# Fitting an antibody to a HicB-like antitoxin

Our target is a bacterial protein from the Terrabacteria group that contains a HicB-like antitoxin domain.

Here is its sequence: MKTNSQLKHQSLEYYLSLKYPMSIYPEEDGGYTVIIPDLPGCMSQGDNLEEAIENINEARELWIETVYCSGKKQIPLPSKLISIINS

The site we are looking at combines a helical face, a short strand and the neighbouring loops. Our binder is an antibody Fv, and we number its VH and VL sequentially along each chain.

We start from this design: VH: EVQLVESGAEVKKPGSSVKVSCKASGYTFSSYPIHWVRQAPGQGLEWMGGIIPLTGRAYYAQKFQGRVTITADESTSTAYMELSSLRSEDTAVYYCARLPFVDVDGDDVWGQGTTVTVSS VL: QSALTQPASVSGSLGQSVTISCTGTSSDPLALLYVSWYQQHPGKAPNLMIYETNRASGVSNRFSGSKSGNTASLTISGLQAEDEADYYCSSLDSKYRIVFGGGTKLTVL

On the target, the strand runs from M43 to G46. The helix presents acidic E58, E61 and E65 alongside L62, W63, T66 and C69, with K72 and K73 just beyond it. Every structure and binding outcome here is computed rather than measured. We compare each variant with the baseline, meaning the best design so far.

## 1. VH R57→Y

We begin in CDR-H2, where VH R57 lies against target E61 and forms salt bridges with E61 and E65. For R57→Y, the predicted call is much worse.

The model cannot place this variant reliably, so we have no new contacts to read. Tyrosine lacks arginine's positive charge, and losing the pairing with those glutamates is the likely cost.

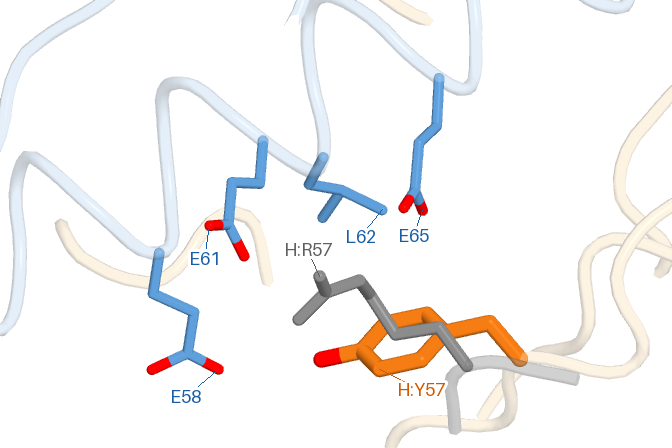
VH R57→Y near target E58, E61, L62 and E65, with the old side chain gray, the new one orange and target residues blue. Only one of the repeated predictions is pictured each time, with dashes for its possible hydrogen bonds; some don't hold up in repeat predictions, and the text doesn't count them.

## 2. VH L54→W

In the same loop, VH L54 rests on target C69. Per the model, L54→W probably lowers affinity sharply.

Again, no trustworthy pose emerges. Both side chains are hydrophobic, so we might suspect that the indole is too bulky for this spot.

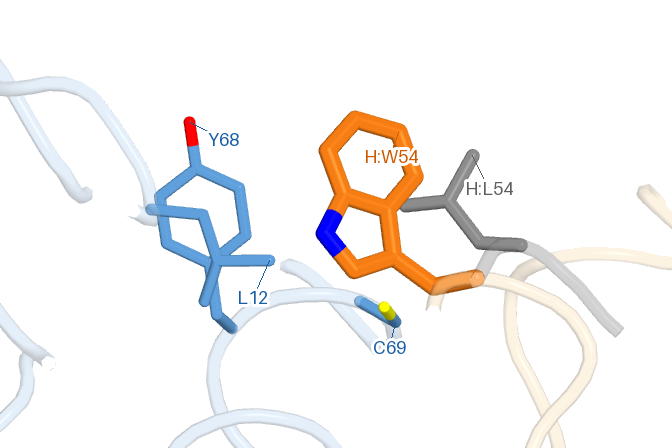
VH L54→W, laid onto the earlier design's pose, with target L12, Y68 and C69.

## 3. VH V102→P

In CDR-H3, VH V102 sits against target W63 and T66. The binder carrying V102→P is predicted to fall far short of the baseline.

Its placement is too uncertain to interpret. Proline restricts the backbone and removes an amide hydrogen, which could distort the loop. The starting design remains our baseline.

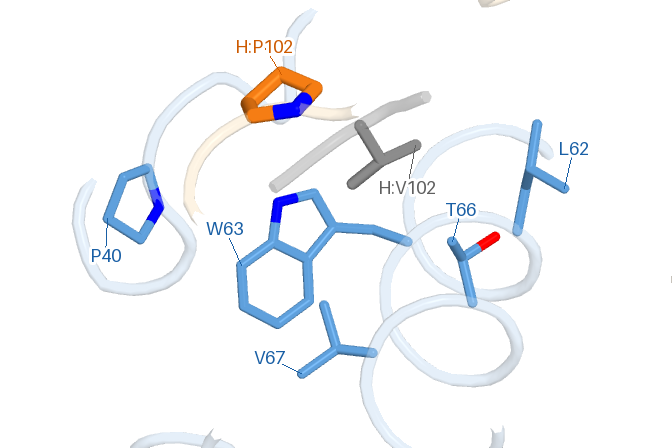
VH V102→P with target P40, L62, W63, T66 and V67.

## 4. VH P33→N / VL S94→R

VH P33, in CDR-H1, contacts target T66, while VL S94, in CDR-L3, only grazes target S44 and Q45. With P33→N / S94→R, the model suggests, the binder may well bind more avidly. We carry both mutations forward.

VH N33 hydrogen-bonds to T66. VL R94 makes a backbone hydrogen bond with S44, lies along Q45 and forms salt bridges with target D47 and E51. Next door, VL K95 gains a hydrogen bond to target N55. A long, positive side chain plausibly suits this acidic patch, but we cannot divide the credit between the mutations.

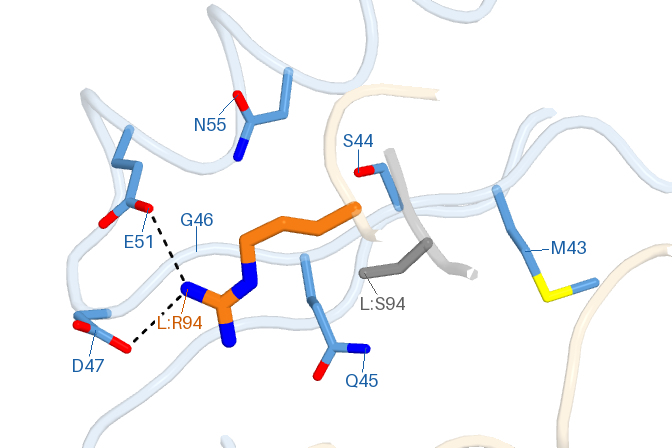
VL S94→R with target residues including S44, Q45, D47, E51 and N55.

## 5. VH F101→L / V104→I

Back in CDR-H3, VH F101 now meets target L62 and T66, while VH V104 has no consistent partner. The F101→L / V104→I variant is expected to bind less avidly than the baseline.

VH I104 reaches target T66, V67 and S70, but VH L101 only brushes T66. Perhaps losing the aromatic ring costs more than the isoleucine adds.

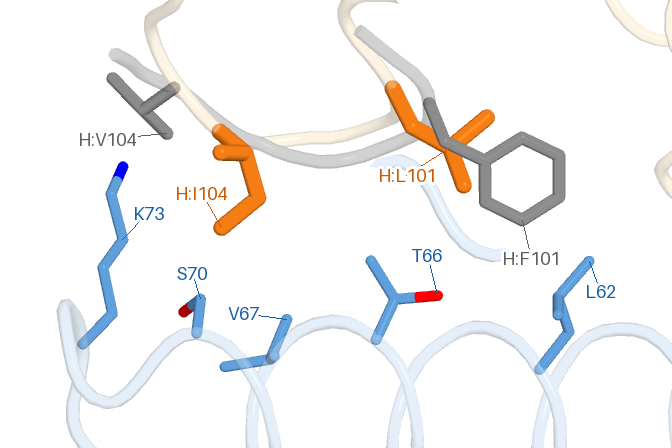
VH F101→L / V104→I with target L62, T66, V67, S70 and K73.

## 6. VH V102→I

We return to VH V102, still against target W63 and T66. For V102→I, the predicted call is no real difference, so valine stays.

Isoleucine contacts target L62 and W63, trading one neighbour for another. Set beside the proline result, this suggests that the position accepts a branched hydrophobic residue that leaves the backbone chemistry intact.

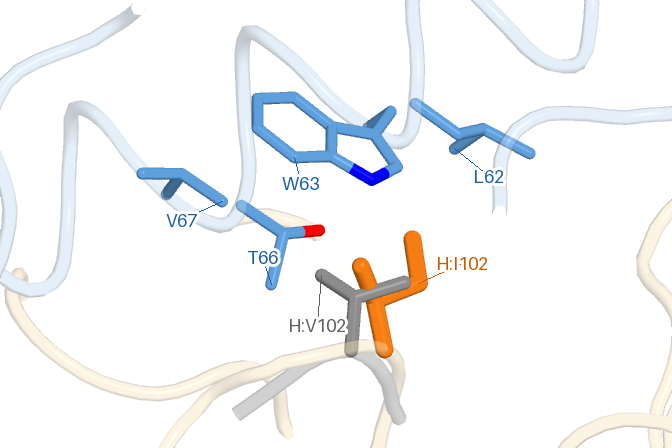
VH V102→I with target L62, W63, T66 and V67.

## 7. VL Y34→Q

In CDR-L1, VL Y34 hydrogen-bonds to the backbone of target P40 and covers G41. Per the model, Y34→Q probably leaves affinity about where it is, and we keep tyrosine.

Glutamine only skims G41, while VL Y96 gains contact with target L62 and loses a hydrogen bond to M43. Either the contacts of VL Y34 contribute little, or the changes offset each other.

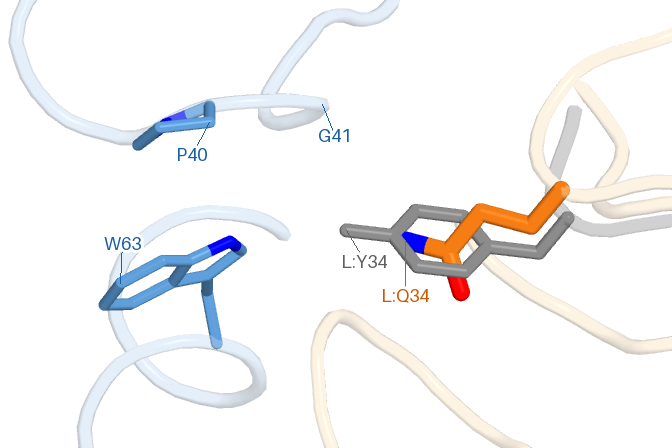
VL Y34→Q with target P40, G41 and W63.

## 8. VH I52→F

VH I52, in CDR-H2, leans on target E65. The binder carrying I52→F is predicted to outperform the baseline, and takes its place.

Phenylalanine spreads across target L62, E65, T66 and C69. VH T55 gains a hydrogen bond to E65, although VH N33 loses its bond to T66. The likely advantage is a broad, nonpolar ring that covers more of the helix.

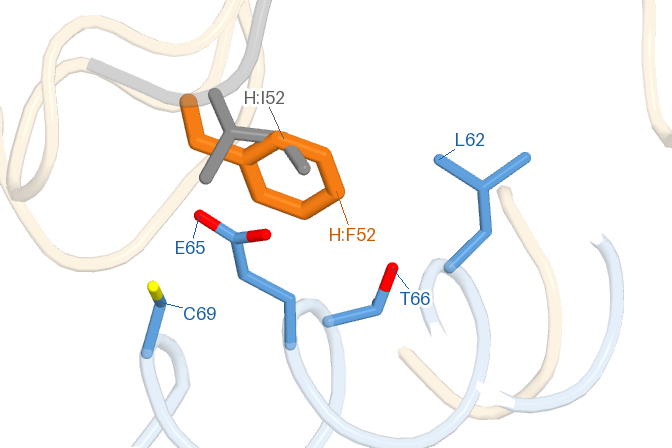
VH I52→F with target L62, E65, T66 and C69.

## 9. VL Y34→H

In this baseline, VL Y34 rests on target G41 and hydrogen-bonds to its backbone. With Y34→H, the binder is expected to bind much as before, so tyrosine stays.

Histidine makes only glancing contact with G41. As with glutamine, the hydrogen bond disappears at no clear cost, which suggests a tolerant position.

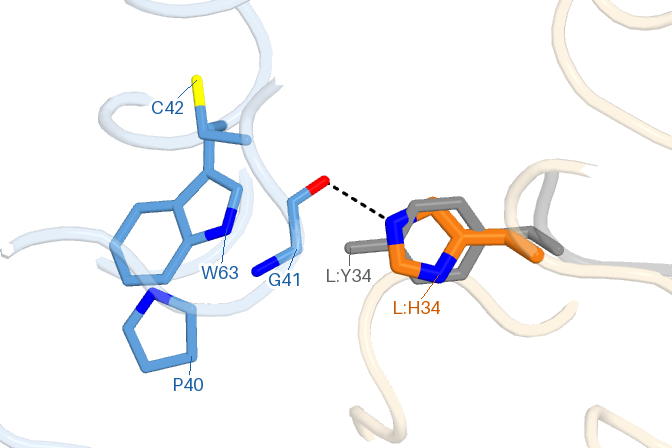
VL Y34→H with target P40, G41, C42 and W63.

## 10. VH F101→L / V104→A

VH F101 contacts target L62 and T66, and VH V104 now touches target S70. The F101→L / V104→A variant is predicted to bind less avidly than the baseline.

Neither smaller side chain keeps a lasting contact, so lost packing is a reasonable explanation. Both variants containing F101→L fare worse, which casts suspicion on that mutation, though we never see it alone.

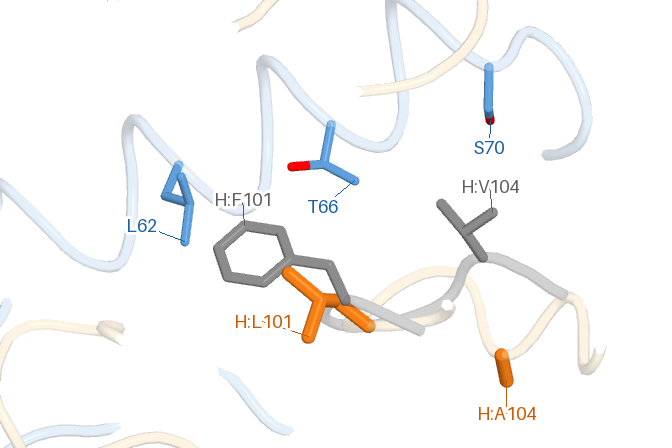
VH F101→L / V104→A with target L62, T66 and S70.

## 11. VH F52→I / D105→E

VH F52 spans target L62, E65, T66 and C69, while VH D105, in CDR-H3, forms a salt bridge with target K72. For F52→I / D105→E, the computed call is worse.

Isoleucine retains only E65, and glutamate, despite keeping the charge, finds no regular partner. Given variant 8, removing the ring probably explains at least part of the decline. The share due to D105→E is unresolved.

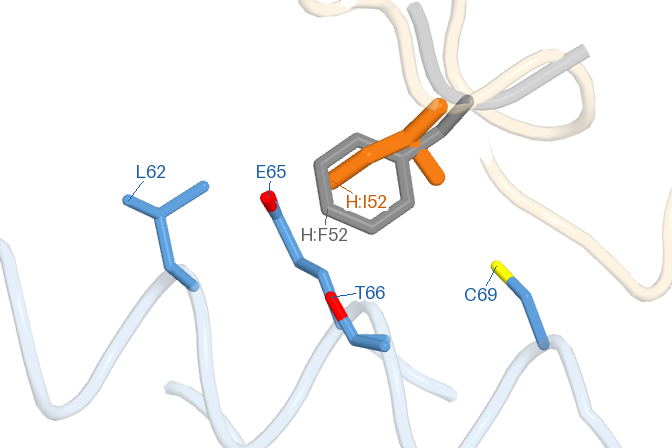
VH F52→I with target L62, E65, T66 and C69.

## 12. VH F52→V / VL R94→S

VH F52 covers that same helical patch, and VL R94 engages target S44, Q45, D47 and E51. Per the model, F52→V / R94→S probably lowers affinity a great deal.

Valine scarcely reaches the helix. Serine makes a backbone-to-backbone hydrogen bond with Q45, but the arginine's salt bridges are gone. The large drop may reflect weakening two separate parts of the interface at once.

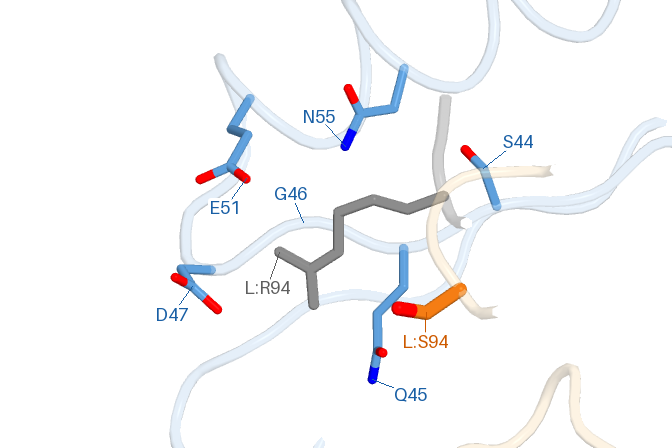
VL R94→S with target S44, Q45, G46, D47, E51 and N55.

## 13. VL Y96→W

In CDR-L3, VL Y96 touches target A59 and hydrogen-bonds to the backbones of G41 and M43. The binder carrying Y96→W is predicted to outperform the baseline by a wide margin. We carry it forward.

Tryptophan nestles against target G41, C42, A59, L62 and W63, and still hydrogen-bonds to the M43 backbone. Its larger ring system probably fills the space between loop and helix more completely, while offering a donor to the backbone.

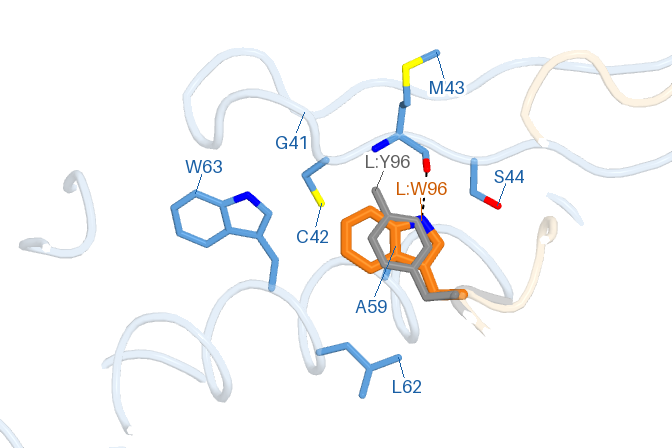
VL Y96→W with target residues including G41, C42, M43, A59, L62 and W63.

## 14. VH F52→R

VH F52 now lies over target L62, E65 and T66. With F52→R, the model suggests, the binder may well bind less avidly.

Yet the new contacts look attractive. Arginine lies against E65 and T66, forming a salt bridge with the first and a hydrogen bond with the second. It gives up L62, however, and VH T55 loses its bond to E65. The polar gains may not repay the lost packing and the cost of stripping water from a charge.

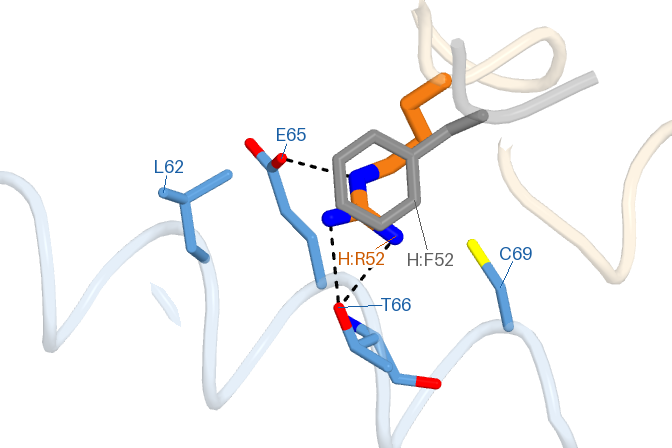
VH F52→R with target L62, E65, T66 and C69.

## 15. VH S31→Y

In CDR-H1, VH S31 sits just within reach of target C69 and S70. The S31→Y variant is expected to bind less avidly than the baseline.

Tyrosine, for all its size, touches those residues just as lightly. Elsewhere, VH F52 regains C69 and VH D103 loses its backbone hydrogen bond to target K73. These contacts do not clearly explain the decline.

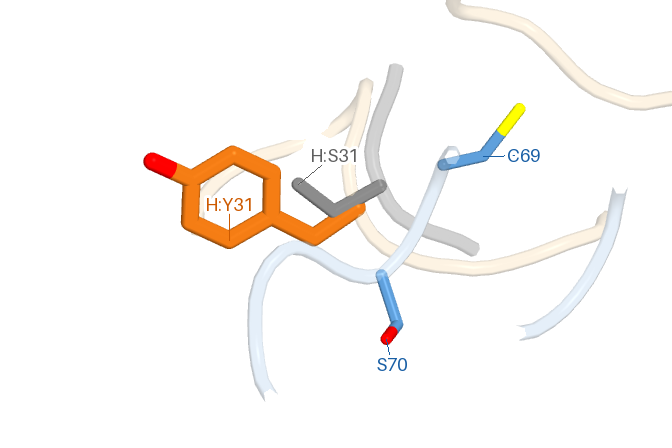
VH S31→Y with target C69 and S70.

## 16. VL S27→N / W96→D

VL S27, in CDR-L1, has no persistent contact, whereas VL W96 sits between the target's loop and helix, bonded to the M43 backbone. For S27→N / W96→D, the predicted call is much worse.

Neither new residue holds on to the target. The binder shifts, and VH F52, L54 and V102 lose contact with target L62, C69 and W63, respectively. Putting a small acid into a largely nonpolar space is the likelier cause, although the paired change does not isolate it.

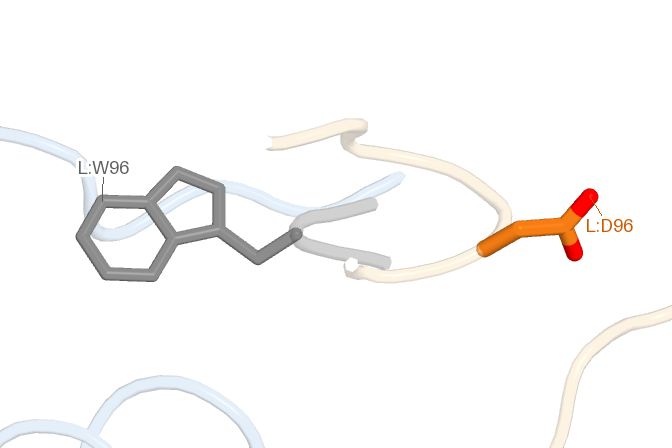
VL W96→D, with the old binder laid onto the new pose and no target residue close enough to draw.

## 17. VH D103→K

In CDR-H3, VH D103 makes a backbone hydrogen bond to target K73. Per the model, D103→K probably does little to affinity, so aspartate stays.

Lysine preserves that bond. A contact made through the backbone would explain why even reversing the charge is tolerated.

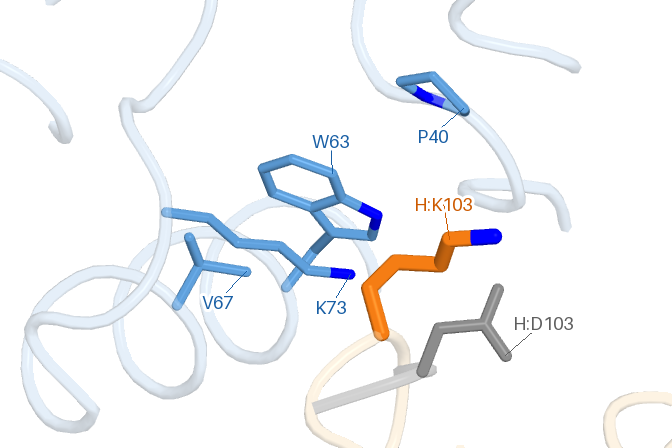
VH D103→K with target P40, W63, V67 and K73.

## What the predictions favor

Our best design carries VH P33→N / I52→F and VL S94→R / Y96→W. It is predicted to bind far better than the starting design, with a confidently modelled interface.

Here is its sequence: VH: EVQLVESGAEVKKPGSSVKVSCKASGYTFSSYNIHWVRQAPGQGLEWMGGIFPLTGRAYYAQKFQGRVTITADESTSTAYMELSSLRSEDTAVYYCARLPFVDVDGDDVWGQGTTVTVSS VL: QSALTQPASVSGSLGQSVTISCTGTSSDPLALLYVSWYQQHPGKAPNLMIYETNRASGVSNRFSGSKSGNTASLTISGLQAEDEADYYCSSLDRKWRIVFGGGTKLTVL

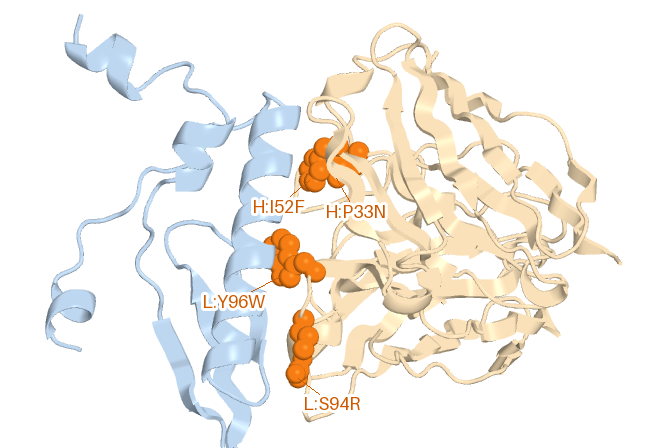
The whole final complex, with the target pale blue, the binder pale orange and side chains that differ from the start as orange spheres.

So what does this target want? Most clearly, the predictions favor well-placed aromatic rings: tryptophan at VL 96, between the target's loop and helix, and phenylalanine at VH 52, across the helical face. Each improves the predicted binding as a single mutation. Around them, the model favors keeping VH L54, valine or isoleucine at VH 102, and probably VH F101.

Positive charge appears useful at particular places, with VH R57 facing target E65 and VL R94 facing target D47 and E51. The case for VL R94 rests on paired mutations, as does that for VH N33, whose hydrogen bond does not persist. VL 34 and VH 103 tolerate the replacements we have seen.

The predictions argue against proline at VH 102, tryptophan at VH 54, tyrosine at VH 31 or 57, arginine or a smaller aliphatic residue at VH 52, and probably an acid at VL 96. They favor a binder that covers the nonpolar surface around target L62 and W63 and pairs with the nearby acids without giving up that packing.